The target was the pleckstrin homology (PH) domain of RAC serine/threonine-protein kinase from Drosophila melanogaster. The site spanned strands bearing basic side chains, neighboring loops with exposed hydrophobic residues, and a short helical stretch.

Target sequence: QVVKEGWLMKRGEHIKNWRQRYFVLHSDGRLMGYRSKPADSASTPSDFLLNNFTVRGCQIMTVDRPKPFTFIIRGLQWTTVIERTFAVESELERQQWTEAIRNVSS

The starting design was a helical minibinder of 84 residues: GLEELIRRAKEKYRELKREIEEERDREIKRKLKLALRKLGDKIMELKDEVEYVEGPEEERELEEYFRRELEELKREIEELLRSV

The two are predicted to dock like this:
């Protein structure tokens, strides 16, 4: 079940620029990111699905560098700790996203 | 190049998926499924980075990184399939 969805600026893991991806947060803790908004089947693997990780058990950090309204998710994905960095356009949007993630992470 | 790396990794993904269907040992099958997920995640990561490469130096650095990562995963898979 989709809990929240929308466009996020995501920082690249190797090329440290900001790219816009459409993210869908599911009630089971999957956070899936797409090149563009998926039609009707947001959970289907495809060539424009570019991010798929769990937020269950994650830590959420908020910072305002290098961009205002940045949040960082740090968690365990399989056997590897990952960290993903996102930014939105307002404090309200940041609070809405981080609260939604927190609600499904436990 | 990077596009060739993606193509080869996708071919390996499909190959591993077929190997998993044929594997009868439950523990080996479980480990291969984990390797398949790791490979899929690495392919997604590479695809996420490729469109933002801004020059040949970045391309070479990214290619070296992903080639190394994919080779390591290939060795892991081959070790699991080595049950002669």
């Amino acid at each position: 079940q989709v809990v929240k969805e929308g466009w996020l600026m995501k920082r690249g893991e190797h090329i440290k620029n900001w790219r816009q991806r459409y993210f869908v947060l599911h009630s089971d803790g999957r956070l899936m990111g797409y090149r563009s908004k998926p039609a009707d089947s947001a959970s289907t693997p495809s060539d424009f699905l570019l991010n798929n990780f769990t937020v269950r058990g994650c830590q959420i950090m908020t910072v305002d560098r290098p961009k205002p309204f940045t949040f960082i998710i740090r968690g365990l994905q399989w056997t590897t700790v990952i960290e993903r960095t996102f930014a939105v356009e307002s404090e309200l949007e940041r609070q809405q996203w981080t609260e939604a993630i927190r609600n499904v992470s436990s | 190049g990077l596009e060739e790396l993606i193509r080869r990794a996708k071919e390996k993904y499909r190959e591993l998926k077929r190997e998993i269907e044929e594997e009868r040992d439950r523990e080996i099958k479980r480990k291969l499924k984990l390797a398949l997920r790791k490979l899929g995640d690495k392919i997604m990561e590479l695809k996420d980075e490729v469109e933002y490469v801004e020059g040949p130096e970045e391309e070479r650095e990214l290619e070296e990184y992903f080639r190394r990562e994919l080779e390591e995963l290939k060795r892991e898979i081959e070790e699991l399939l080595r049950s002669v």

All structures and binding effects described here were computed rather than measured. The binder's second helix made most of the contacts, from target W78 across L50 to R19 and R21, while its third helix rested against target H14. Each variant was compared with the parent sequence, the best design up to that point.

## Variant 1

K10G, D48N, L62S and F66Q touched all three helices. Binder K10 had paired with target D47, binder D48 with target K10 and R21, and binder L62 and F66 had leaned on target H14.

The variant ranked far lower and was discarded. No reliable binding pose emerged. Removing charge pairs and hydrophobic packing together probably cost too much, though no single edit could be blamed.

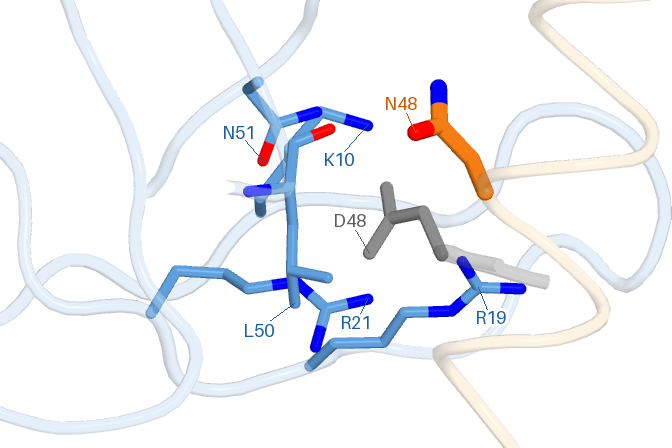
Binder edit D48N near target K10, R19 and R21, with the old side chain gray, the new one orange and target residues blue. Here and below, any dashes link polar atoms that lie close in one sampled model; only those that persist from model to model count as bonds in the text.

## Variant 2

Next came M44Q, D48E, E49D and E54M. Binder M44 had covered target L49 through N52, and binder D48 had paired with target K10 and R21. Binder E49 had bonded to target R19 and the backbone of E13 through I15, while binder E54 grazed target N17.

The set was predicted to be very harmful and was dropped. The binder could not be placed with confidence. Both acid swaps preserved charge, so altered reach or the other two edits may have been responsible.

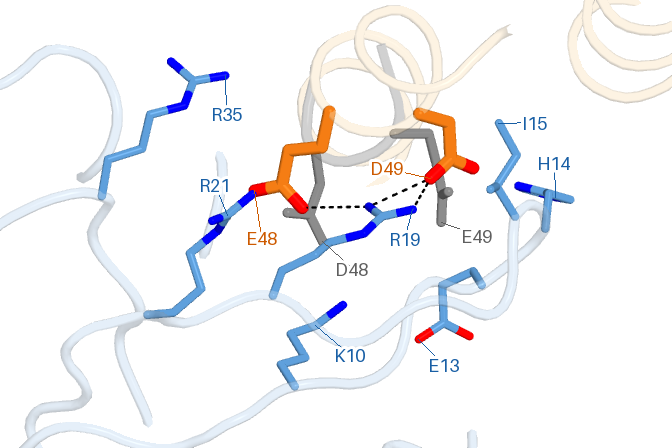
Binder edits E49D and D48E beside target K10, H14, R19 and R21.

## Variant 3

K33R changed a binder position without stable target contact, and E51D shortened an acid that had formed salt bridges with target R21 and R35.

This variant ranked higher and became the parent sequence. Binder R33 stayed off the target, and D51 retained only the bridge to target R35. Elsewhere, binder K38 replaced L34 against target W78, binder D41 bonded to target Q77, and binder Y52 met target I15. The shorter acid may have let the helix settle differently, although neither edit was tested alone.

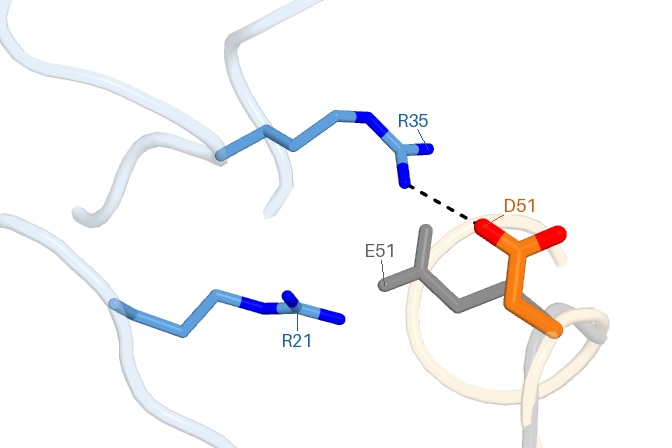
Binder edit E51D with target R21 and R35.

## Variant 4

M44D put an acid in place of the methionine lying across target L49, L50 and N52.

The edit was predicted to be harmful, so methionine stayed. Binder D44 reached only target L50, and binder K47 traded its salt bridge with target D47 for a backbone bond to target L49. A short, charged side chain probably suited this partly hydrophobic patch poorly.

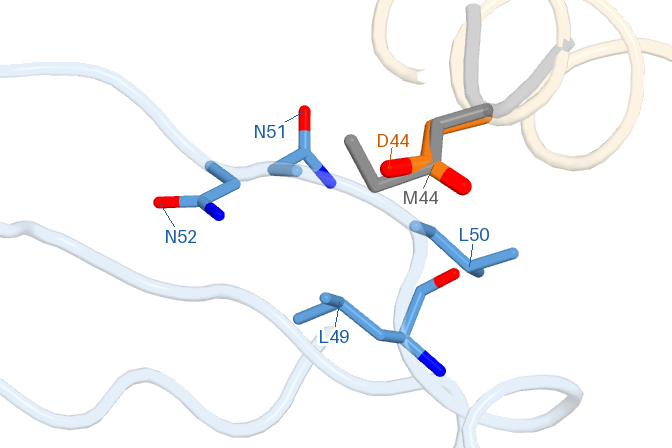
Binder edit M44D against target L49, L50, N51 and N52.

## Variant 5

This variant combined R24E, K38R, K47Q and E49D. Binder R24 had no lasting contact, K38 had rested on target W78, and binder K47 had paired with target D47. Binder E49 had held target R19 and the loop around H14.

It ranked far lower, leaving the parent sequence unchanged. Without a trustworthy pose, the cause remained unclear. E49D had now appeared in two unfavorable sets, but never alone.

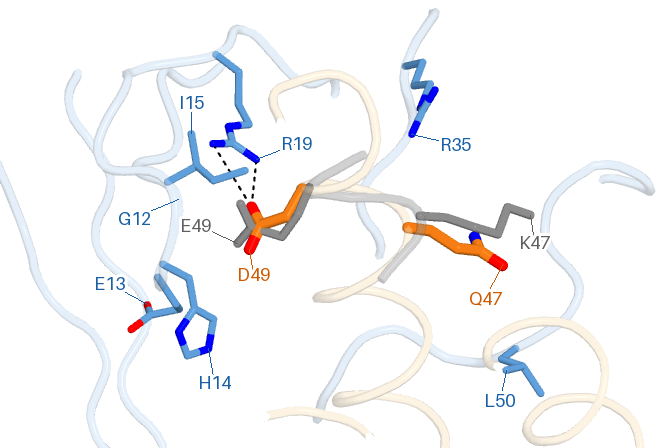
Binder edits E49D and K47Q near target E13, H14, R19 and L50.

## Variant 6

K47R kept the positive charge of a lysine that had paired with target D47 and lain against L50.

Predicted to be helpful, the edit was carried forward. Binder R47 packed against target D47 and L50 and hydrogen-bonded to the backbone of target D47 and L49. Arginine's broad guanidinium group can donate to several carbonyls at once, which likely explained the advantage.

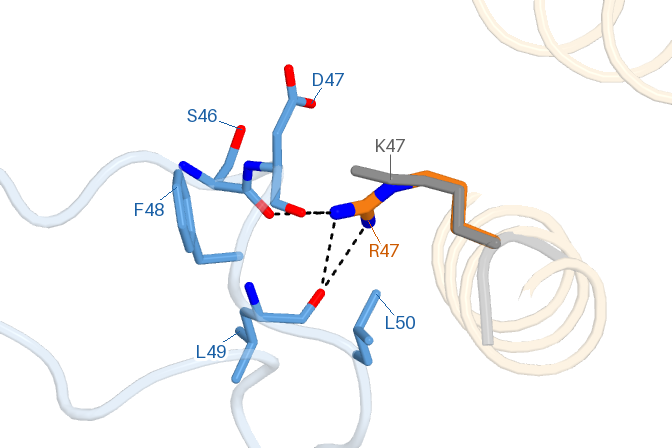
Binder edit K47R beside target S46 through L50.

## Variant 7

E45Y replaced a glutamate that had only brushed target H14.

The ranking was essentially unchanged, and the edit was not kept. Binder Y45 found no steady partner, suggesting that the ring added little here.

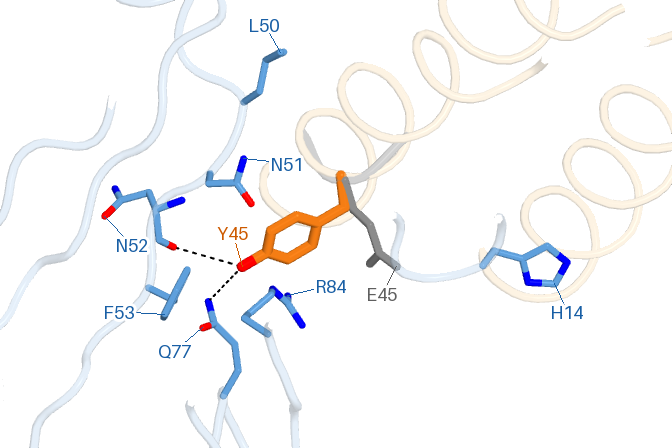
Binder edit E45Y with target H14, N52 and Q77.

## Variant 8

R37A, E49S, G55N and E58D came together. Binder R37 had grazed target W78, binder G55 had no stable contact, and binder E58 had rested on target I15. Binder E49 had bonded to the backbone of target E13 and H14, but sat near E13's negative charge.

The combination ranked higher, and all four edits entered the parent sequence. Binder A37 packed against target W78, while binder S49 only skimmed target H14 and I15. Binder N55 stayed free, and D58 remained on target I15, now joined by binder L62. Closer packing and relief of charge repulsion were plausible contributors. However, no edit was isolated, and variant 7 had lost the same repulsion without benefit.

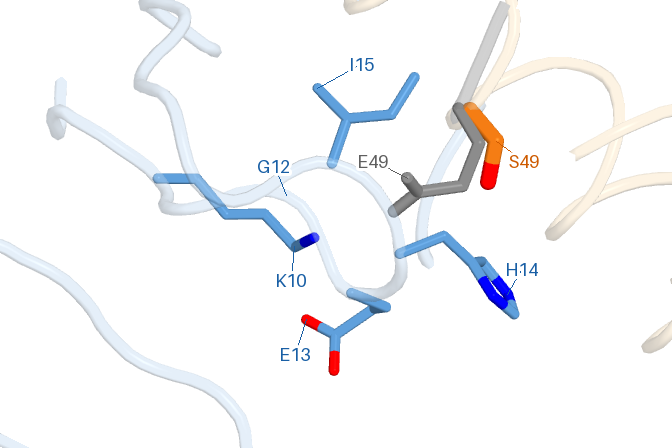
Binder edit E49S near target G12, E13, H14 and I15.

## Variant 9

The edits were K38F, R47W, Y65S and F66S. Binder K38 had contacted target W78, binder R47 had bonded to the backbone of target S46, D47 and L49, and both binder aromatics had pressed against target H14.

The variant ranked far lower and was set aside. The binder shifted, with its F38 against target Q77, W78, T80 and I82, and its W47 against target R35. The serines largely let go of target H14. Extra packing around W78 apparently could not offset the lost backbone bonds and aromatic contacts.

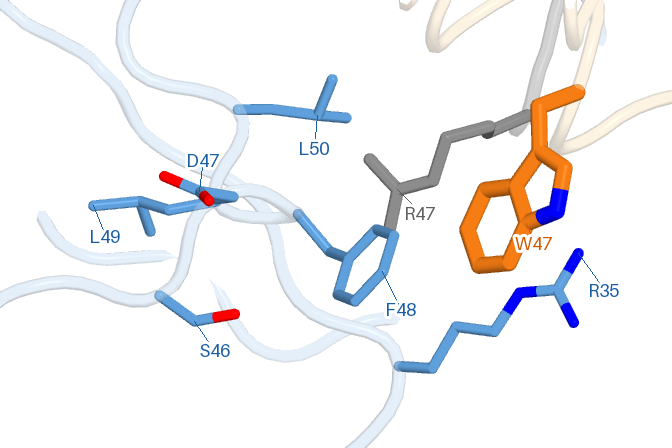
Binder edit R47W with target R35, S46, D47 and L49.

## Variant 10

E54Q neutralized a binder loop residue that by now had a hydrogen bond to target N17 and a salt bridge to R19.

This edit was predicted to be very harmful and was rejected. Binder Q54 held neither contact. Since glutamine is close to glutamate in size, the charge probably helped hold the loop against the target.

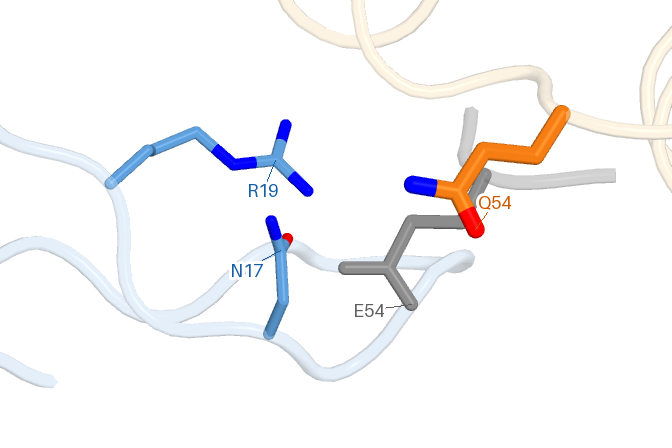
Binder edit E54Q beside target N17 and R19.

## Variant 11

L34M, Y52F, L62A and F66V were tried together. Binder L34 had brushed target W78, and binder L62 and F66 had covered target H14. Binder Y52 had nestled among target R11, G12, I15, N17, W18 and R19, hydrogen-bonding to the backbone of target K10.

The result ranked far below the parent sequence, which stood. No dependable pose was found. Loss of the tyrosine hydroxyl, thinner packing from the third helix, or both could have accounted for this.

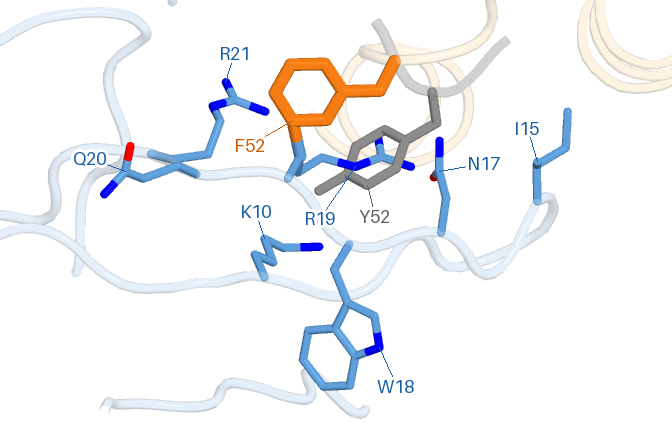
Binder edit Y52F among target K10, I15, N17, W18 and R19.

## Variant 12

E61Y placed a ring on the third helix, where glutamate had lightly touched target H14.

The edit was predicted to be harmless but brought no gain, and was not adopted. Binder Y61 packed against target H14, while binder D48 lost a hydrogen bond to target N51. H14 may already have had enough neighbors.

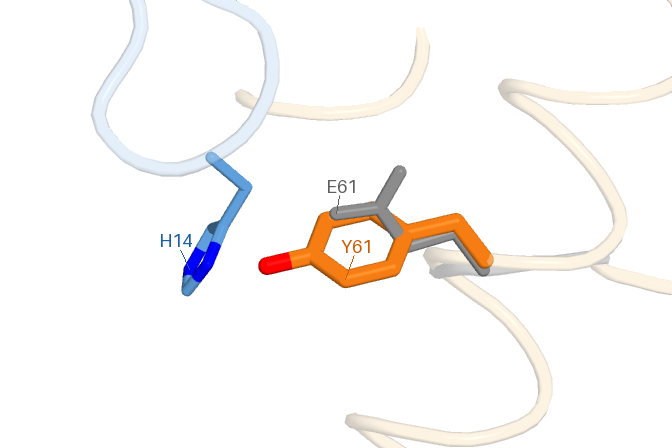
Binder edit E61Y next to target H14.

## Variant 13

E54Q and E61Y were then combined, altering the binder's partner for target N17 and R19 and its light contact with H14.

The pair ranked about level with the parent sequence and was not retained. Binder Q54 lost the salt bridge but kept its bond to target N17, and binder Y61 grazed target H14 and I15. The tyrosine seemed to offset E54Q, perhaps by helping that bond survive, although the contacts did not show how.

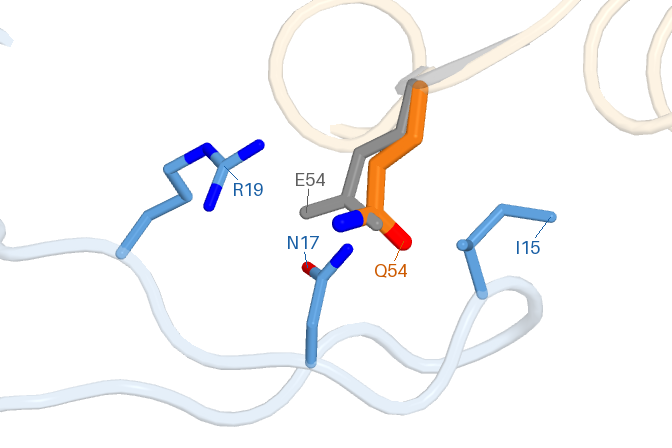
Binder edit E54Q with target I15, N17 and R19.

## Variant 14

Here E54Q came with R67K. Binder E54 had held target N17 and R19, whereas binder R67 had no regular target partner.

This pairing ranked far lower and was abandoned. Neither new residue engaged the target steadily, and binder K38 and L62 slipped off target W78 and I15, respectively. Given variant 10, E54Q was the likelier cause.

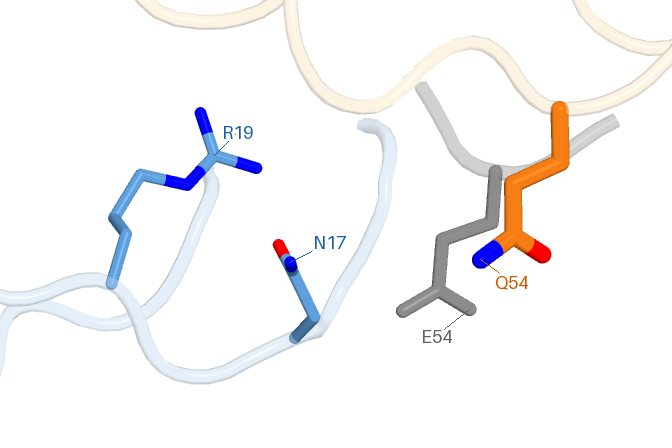
Binder edit E54Q near target N17 and R19.

## Variant 15

L34T introduced a smaller, more polar residue where leucine had just reached target W78.

The ranking hardly moved, so leucine remained. Binder T34 packed against target W78, but the bond between binder D48 and target N51 disappeared. These changes may have been minor or may have cancelled out.

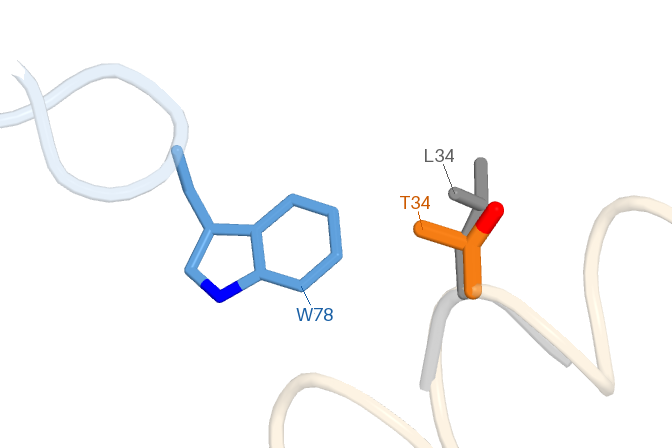
Binder edit L34T against target W78.

## Variant 16

R30A accompanied L34T. Binder R30 had no persistent contact, and L34 lay at the edge of target W78.

The pair was predicted to be harmless, with no advantage, and the parent sequence was kept. Contacts changed as in variant 15, and binder A30 stayed clear of the target, suggesting that position 30 mattered little.

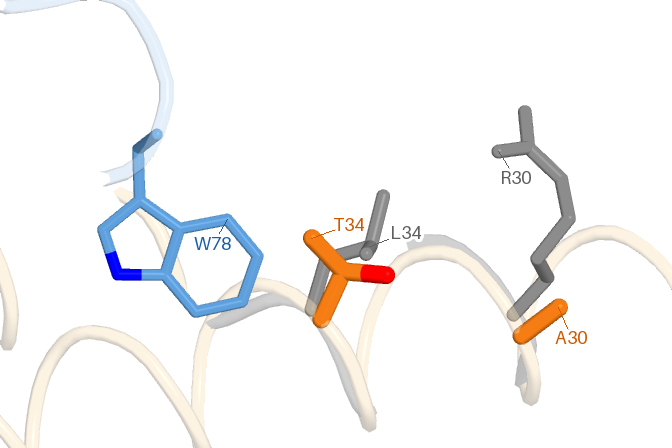
Binder edits L34T and R30A with target W78.

## The final design

Variant 8 was the best overall and ranked far higher than the start. It carried K33R, R37A, K47R, E49S, E51D, G55N and E58D, and its interface was predicted with confidence.

Final sequence: GLEELIRRAKEKYRELKREIEEERDREIKRKLRLALAKLGDKIMELRDSVDYVENPEDERELEEYFRRELEELKREIEELLRSV

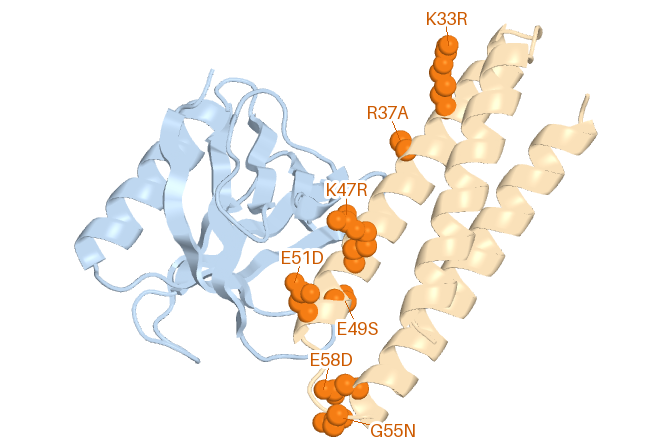
The final complex, with the target pale blue, the binder pale orange and side chains that differ from the start as orange spheres.

The predictions favored acids facing the target's basic residues: binder D48 against target K10 and R21, binder D51 against target R21 and R35, and binder E54 against target R19. Single edits supported glutamate over glutamine at binder position 54, hydrophobic methionine over aspartate at 44, and arginine over lysine at 47, where it bonded to the target backbone.

The favored design also fitted binder Y52 into the target loop around N17 and set bulky binder L62, Y65 and F66 against target H14. Binder A37, K38 and D41 met target W78, and a small, neutral residue occupied binder position 49. Support for these came only from modelled contacts or combined edits.

The predictions argued against an acid at binder position 44, against neutralizing 54 in most settings, and against combinations that shrank the third helix's hydrophobic side chains while removing polar anchors at 47, 48 or 52.